Engineer: How does a binder grip a surface where hydrophobic and aromatic side chains lie among charged and polar ones? It has to cover the former without leaving the latter buried and unpaired. That is the problem at this mostly helical site on tellurite resistance protein TerB.

The target sequence is: MERLKRLAKGALSQSELEVIKRVFDLATTQSWFDDAEYSREGFAVALIDLFRCGIVNPTQLEKIALFWALSDFSQTMSSTQRAKLRSLYGGCEIEREVSC

The starting minibinder, 92 residues long, is: SITIYELVVIEFDSLIDSANKNMKGDSREKRVRWYKTALEIFKKALESEFKQGNLTKKGKKRLRRVLKSLRKVGDKDIDKLIDEMEKIIDAS

Modelled complex:
Amino acid sequence: MERLKRLAKGALSQSELEVIKRVFDLATTQSWFDDAEYSREGFAVALIDLFRCGIVNPTQLEKIALFWALSDFSQTMSSTQRAKLRSLYGGCEIEREVSC
Amino acid sequence: SITIYELVVIEFDSLIDSANKNMKGDSREKRVRWYKTALEIFKKALESEFKQGNLTKKGKKRLRRVLKSLRKVGDKDIDKLIDEMEKIIDAS
Repeated sequence: MERLKRLAKGALSQSELEVIKRVFDLATTQSWFDDAEYSREGFAVALIDLFRCGIVNPTQLEKIALFWALSDFSQTMSSTQRAKLRSLYGGCEIEREVSC
Repeated sequence: SITIYELVVIEFDSLIDSANKNMKGDSREKRVRWYKTALEIFKKALESEFKQGNLTKKGKKRLRRVLKSLRKVGDKDIDKLIDEMEKIIDAS
């Protein structure tokens, strides 16, 4: 929460920050998320920017934020991280076909 | 297995398809804003990544199909972004 408050520079209410925090926590716990501090910082900035652009519905924000993270990591992803992500998505064809 | 770049294209296709279904009740202004934001994110990925991992013909066709569907929104700013992305696809 303190990172989000700092990066928002007082522009967002507590309830708005709570929406953003929920999405941040969901995304940063994905196994393919680059858990380096600079990647967490960049994602937090992007997430706040997405929210301030008017994407405030939690479900819509979650989907586009995860896409942002995937896109951004694809730009700087190491060969090890690429193999890990490829394994998760390539090996997840059964999981992707099953709806809950 | 799929390449990273093909995965990004597939996720973009899935994202747009989901939005088309889930935002039918939203105002045109809200839908346009969301689509523009998604396009800007993907365009950035196109500009920086595709020189390394080149999309397959199938990946390019999928992306062009998704972009064509977004022209149906009929927004000038969306169409401009699509034109820019198609230039990147054609150059790759």

Analyst: None of these binders has been made or tested; every structure and binding effect is a computed prediction.

Engineer: Binder Ser14, in helix 1, has no steady contact with the target. What happens to binding with p.Ser14Arg?

Analyst: It is predicted to improve. Arg14 only grazes target Tyr89 and Cys92, and binder Ser48 loses its hydrogen bond to target Gln75, so the contacts don't readily explain the gain. This becomes the best design so far, on which the next variant is built.

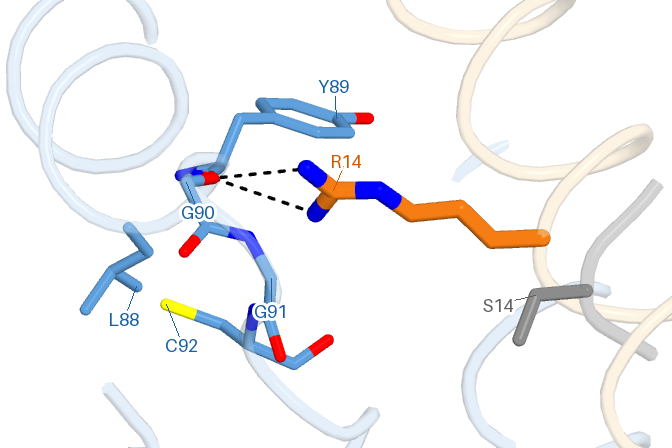
The p.Ser14Arg replacement, with the old side chain gray, the new one orange and target residues Leu88 through Cys92 blue. Only one of the repeated predictions is pictured each time, with dashes for its possible hydrogen bonds; the description keeps to bonds found in a majority of the models.

Engineer: Binder Phe50, in helix 2, also lacks a lasting target contact. Which direction does binding move with p.Phe50Leu?

Analyst: Nowhere; the prediction stays about flat. Leucine doesn't engage the target either, which probably explains the indifference. Phe50 stays.

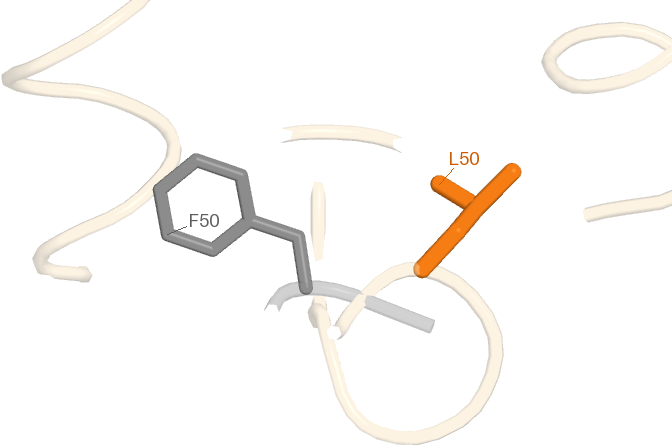
The p.Phe50Leu replacement, with the old binder laid onto the new pose and no target residue near enough to draw.

Engineer: Binder Leu15, in helix 1, rests against target Lys63 and Phe67. Rate p.Leu15Glu: helps, hurts, or neutral?

Analyst: It hurts predicted binding badly, and no reliable bound arrangement emerges. A carboxylate is costly to strip of water and probably makes a poor partner for the target's aromatic ring, even with a lysine nearby. Leu15 is kept.

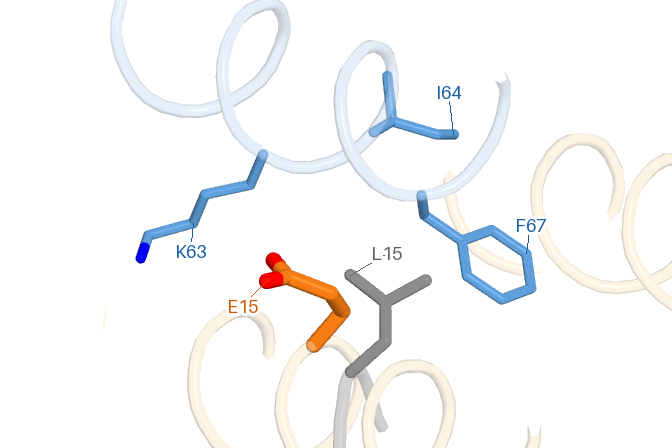
The p.Leu15Glu replacement beside target Lys63, Ile64 and Phe67.

Engineer: Asp26, in a binder loop, hydrogen-bonds to target Gln60. Tell me whether p.Asp26Lys affects binding.

Analyst: It seems to: modelled binding weakens sharply, and the binder's placement becomes uncertain. Aspartate can accept a hydrogen bond from the glutamine amide, whereas lysine is longer, positive and a donor, so it likely cannot reproduce that link. Asp26 remains.

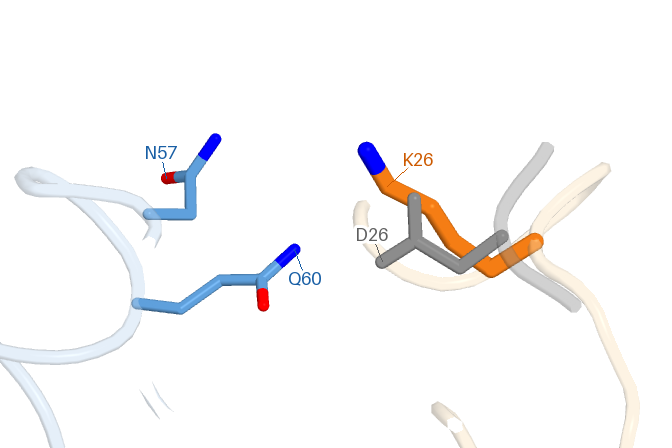
The p.Asp26Lys variant laid onto the earlier pose, with target Asn57 and Gln60.

Engineer: Binder Ala38, in helix 2, just brushes target Ile64 and Phe67. Does p.Ala38Thr reduce the binder's hold?

Analyst: Yes, the predicted hold is greatly reduced, with no dependable pose to inspect. My inference is that alanine lets the helix lie close to this hydrophobic patch, while threonine adds a branch and a hydroxyl where neither fits. Ala38 stays.

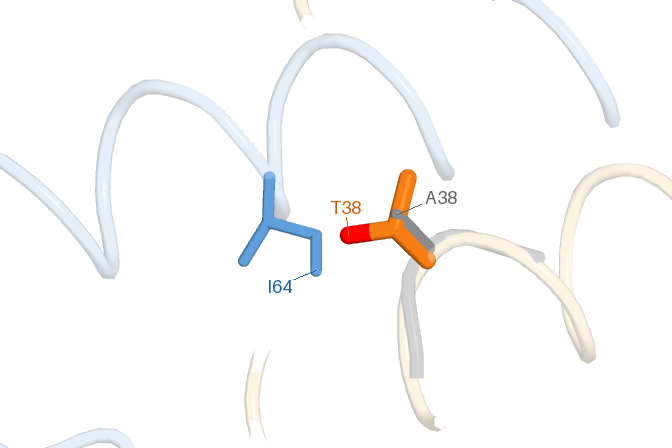
The p.Ala38Thr variant laid onto the earlier pose, with target Ile64.

Engineer: In the best design so far, Ser48 in helix 2 has no steady target partner. What happens with p.Ser48Phe?

Analyst: Computed binding improves. Phe48 lies against target Gln75, and the backbone of binder Ile41 gains a hydrogen bond to target Ser71, although binder Ser18 loses its bond to target Lys63. The larger side chain probably spans a gap that serine leaves open. Phe48 is carried forward with Arg14.

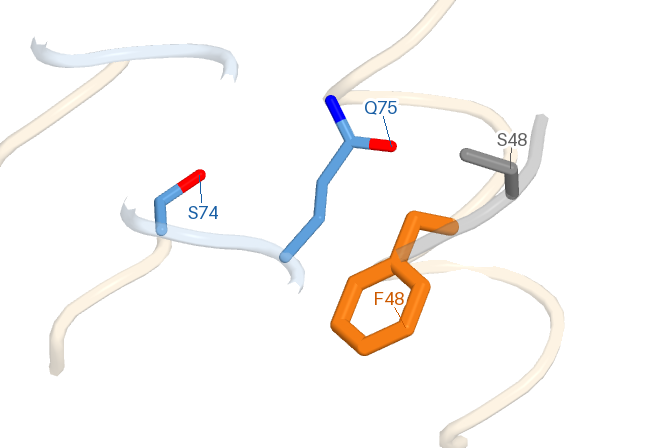
The p.Ser48Phe replacement near target Ser74 and Gln75, with the old binder laid onto the new pose.

Engineer: Binder Phe42, in helix 2, leans on target Phe67. Which way does binding move with p.Phe42Ile?

Analyst: It stays about level in the prediction. Ile42 still meets target Phe67, suggesting that the contact needs no ring on the binder's side. Elsewhere, binder Ser18 regains its bond to target Lys63, binder Arg33 loses a hydrogen bond to the backbone of target Cys53, and binder Arg14 comes near the like charge of target Arg96. Phe42 is retained.

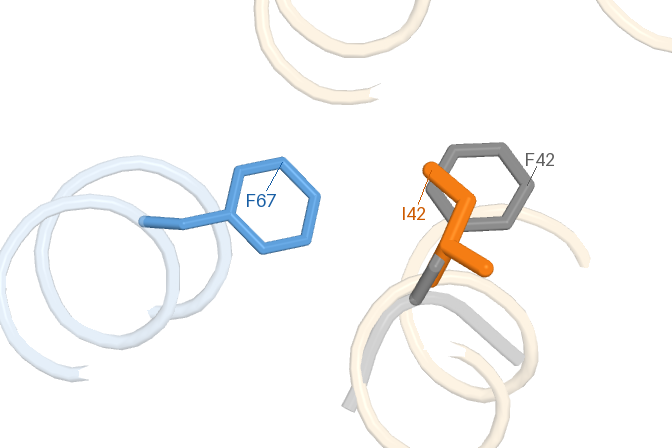
The p.Phe42Ile replacement beside target Phe67.

Engineer: Thr3, in a loop at the binder's N-terminus, makes glancing contact with target Arg86. Is p.Thr3Ile helpful, harmful, or neutral?

Analyst: Very harmful to predicted binding, and no trustworthy complex results. Isoleucine keeps the branching but loses the hydroxyl, so polarity may matter just ahead of helix 1. The faint original contact doesn't explain so large a loss. Thr3 stays.

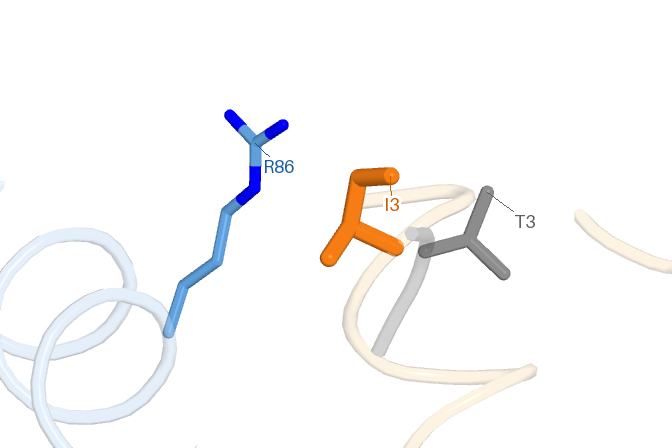
The p.Thr3Ile replacement beside target Arg86.

Engineer: At that same threonine, brushing target Arg86, tell me whether p.Thr3Glu affects binding.

Analyst: It doesn't appear to in the prediction. Glu3 also only skims target Arg86, with no evident salt bridge, and binder Ser18 recovers its bond to target Lys63. Taken with the isoleucine variant, this suggests a preference for polar residues, with no reward for negative charge. Thr3 is kept.

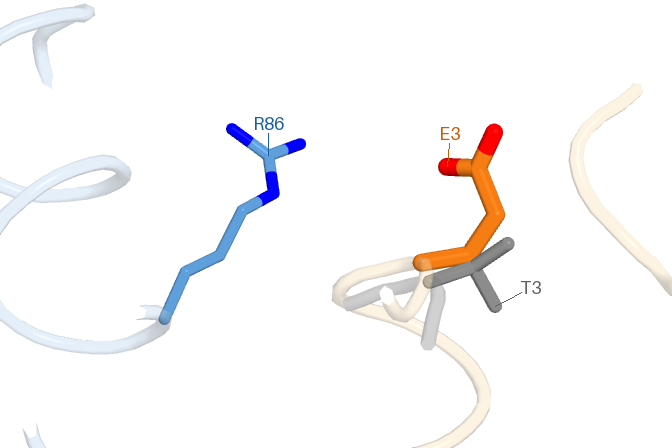
The p.Thr3Glu replacement beside target Arg86.

Engineer: Back to binder Phe42, resting on target Phe67. Does p.Phe42Asp loosen the hold?

Analyst: No, the modelled hold is essentially unaffected, and Asp42 still contacts target Phe67. Since aromatic, aliphatic and acidic side chains fare alike, this contact probably contributes little. Phe42 remains.

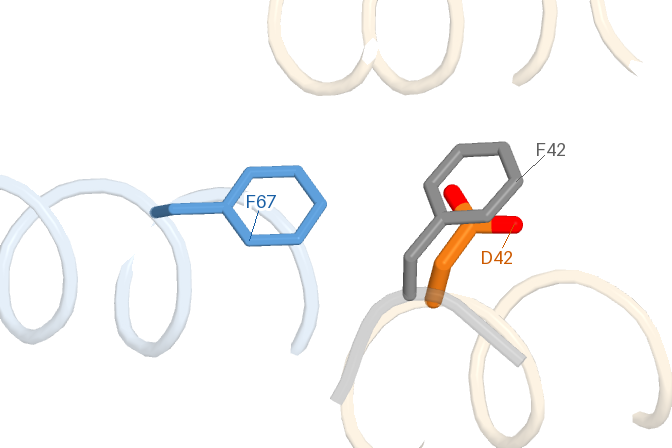
The p.Phe42Asp replacement beside target Phe67.

Engineer: Binder Glu11, in helix 1, lies against target Phe67, Leu70 and Tyr89. What happens if we go with p.Glu11Trp?

Analyst: Predicted binding gets weaker. Trp11 keeps those neighbours and adds target Leu85. Binder Ser18 regains its bond to target Lys63, but binder Ile41 loses its backbone bond to target Ser71. The bulky indole may nudge the helices out of position, so touching more need not mean fitting better. Glu11 stays.

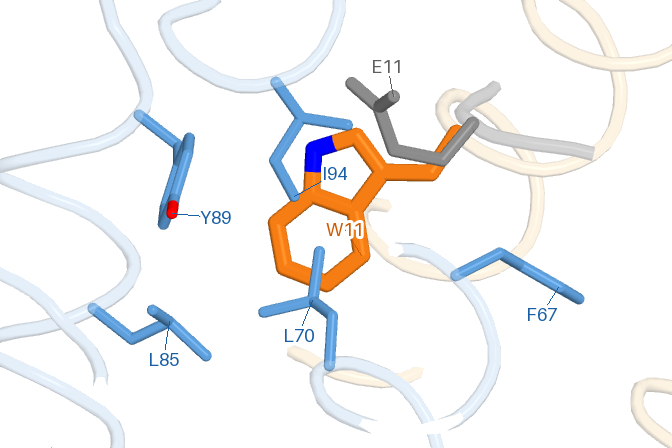
The p.Glu11Trp replacement among target Phe67, Leu70, Leu85, Tyr89 and Ile94.

Engineer: Binder Ile41, in helix 2, nestles against target Ile64, Phe67 and Trp68, with that backbone bond to target Ser71. Which direction does binding move with p.Ile41Leu?

Analyst: Steeply downward in the prediction, leaving no convincing pose. The side chains are isomers with similar hydrophobicity, so shape is the likely cause: moving the branch one carbon outward may spoil a close fit. Ile41 is kept.

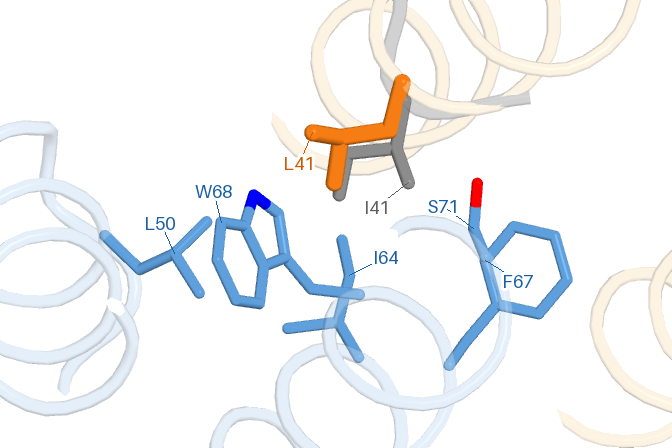
The p.Ile41Leu variant laid onto the earlier pose, with target Leu50, Ile64, Phe67, Trp68 and Ser71.

Engineer: Return to binder Leu15, against target Lys63 and Phe67. Rate p.Leu15Phe: helps, hurts, or neutral?

Analyst: It hurts computed binding severely, and the binder cannot be placed with confidence. With glutamate also faring badly, the position seems to need both nonpolar character and a particular shape, and a rigid ring may crowd target Phe67. Leu15 stays.

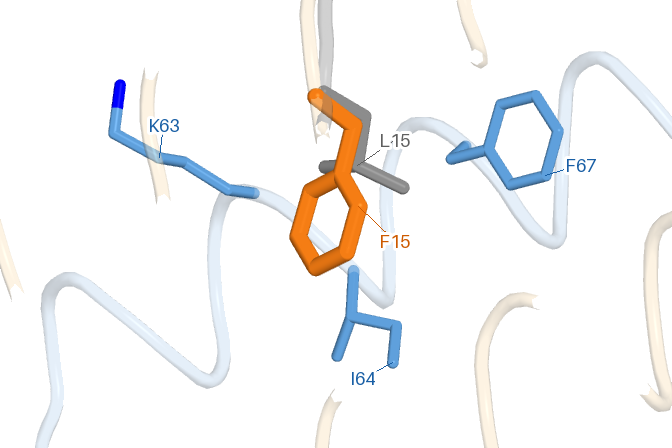
The p.Leu15Phe variant laid onto the earlier pose, with target Lys63, Ile64 and Phe67.

Engineer: Binder Leu7, in helix 1, contacts target Leu85 and Tyr89. Tell me whether p.Leu7Ile affects binding.

Analyst: It seems to: predicted binding improves. Ile7 keeps those partners and reaches target Arg86, while binder Ile2 settles against target Tyr89. Branching nearer the backbone may seat this end of the binder more snugly on the target helix. Ile7 joins the best design so far.

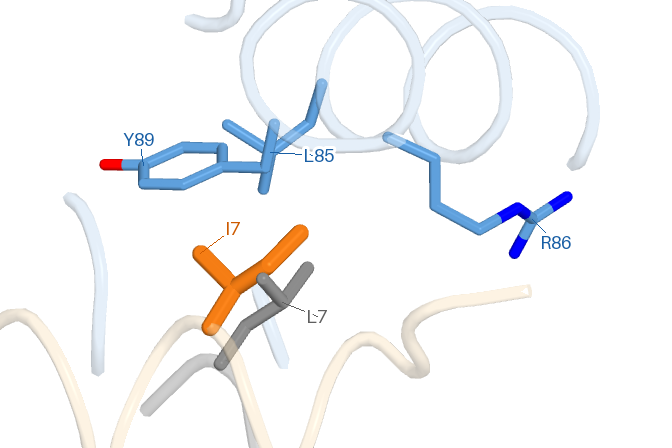
The p.Leu7Ile replacement beside target Leu85, Arg86 and Tyr89.

Engineer: Binder Ala45, in helix 2, only lightly meets target Ser71, Ser74 and Gln75. Does p.Ala45His reduce the hold?

Analyst: No, the hold is expected to become firmer. His45 sits against target Ser71 and hydrogen-bonds to its backbone, so the imidazole plausibly supplies reach and polarity that alanine lacks. Binder Glu6 and Val9 gain contact with target Ile94, and binder Val8 with target Leu70. Meanwhile binder Ile4 leaves target Ser74, and binder Ile41 loses its backbone bond to target Ser71. His45 is carried forward.

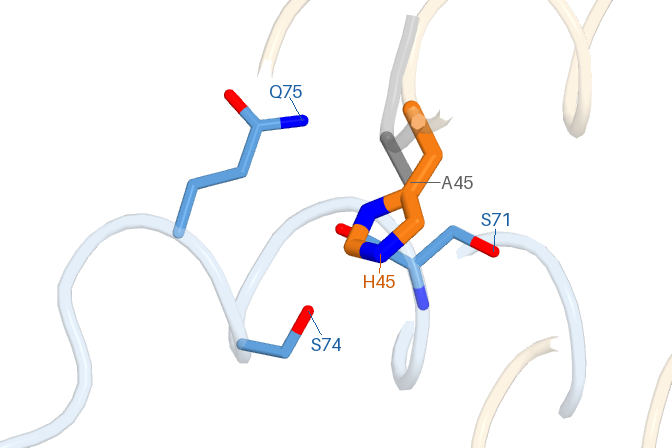
The p.Ala45His replacement beside target Ser71, Ser74 and Gln75.

Engineer: Binder Lys58, in helix 3, lies along Ile94 and Glu95 in a target loop. What happens with p.Lys58Arg?

Analyst: Very little; predicted binding is roughly unchanged. Arg58 keeps the same partners, though binder Val9 loses touch with target Ile94. Either long, positive side chain seems to serve. Lys58 remains.

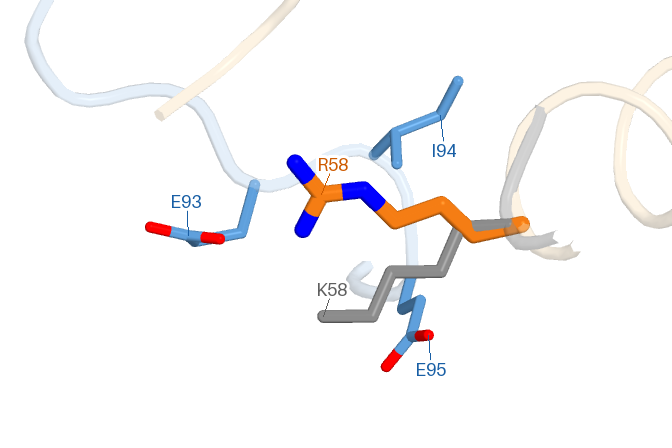
The p.Lys58Arg replacement beside target Glu93, Ile94 and Glu95.

Engineer: Binder Phe48, in helix 2, rests on target Gln75. Which way does binding move with p.Phe48Gln?

Analyst: Neither way appreciably, as modelled. Gln48 still lies against target Gln75, which gains hydrogen bonds from binder His45 and Gln52. Phenylalanine's earlier advantage over serine may therefore reflect reach more than aromaticity. Phe48 stays.

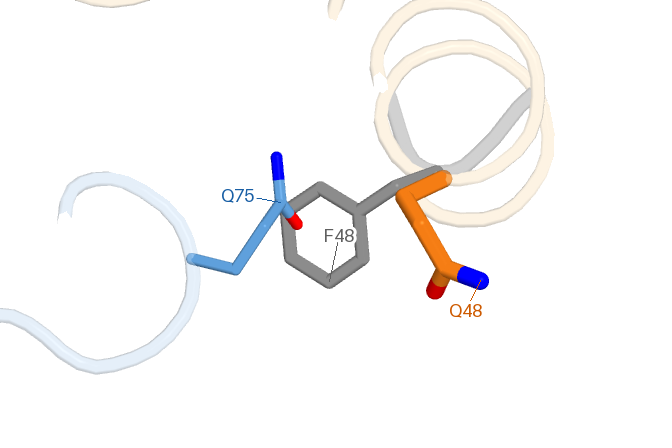
The p.Phe48Gln replacement beside target Gln75.

Engineer: Which design is best overall?

Analyst: The one combining p.Leu7Ile, p.Ser14Arg, p.Ala45His and p.Ser48Phe. It is predicted to bind far better than the start, with a confidently modelled interface.

Its sequence is: SITIYEIVVIEFDRLIDSANKNMKGDSREKRVRWYKTALEIFKKHLEFEFKQGNLTKKGKKRLRRVLKSLRKVGDKDIDKLIDEMEKIIDAS

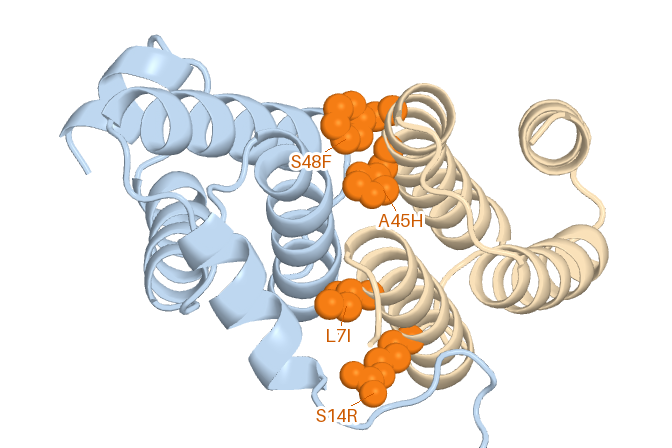
The whole final complex, with the target pale blue, the binder pale orange and side chains that differ from the start as orange spheres.

Engineer: What does this target want from a binder?

Analyst: The predictions favor closely fitted aliphatic side chains around target Ile64 and Phe67: leucine at binder position 15, isoleucine at 41 and a small alanine at 38. They also favor binder Ile7 against target Leu85, Arg86 and Tyr89. Binder Val8, Phe12, Trp34 and Thr37 line the interface too, but no variant probes them.

For polar contacts, they favor binder Asp26 bonding to target Gln60, binder His45 to the backbone of target Ser71, and binder Glu11, which in the final model bonds to target Tyr89. Binder position 48 seems to need enough length to reach target Gln75, position 3 suits a polar residue, and arginine beats serine at 14 for unclear reasons. Binder positions 42, 50 and 58 tolerate the replacements tried.

The predictions argue against glutamate or phenylalanine at binder position 15, threonine at 38, lysine at 26, isoleucine at 3, tryptophan at 11, and even leucine in place of isoleucine at 41.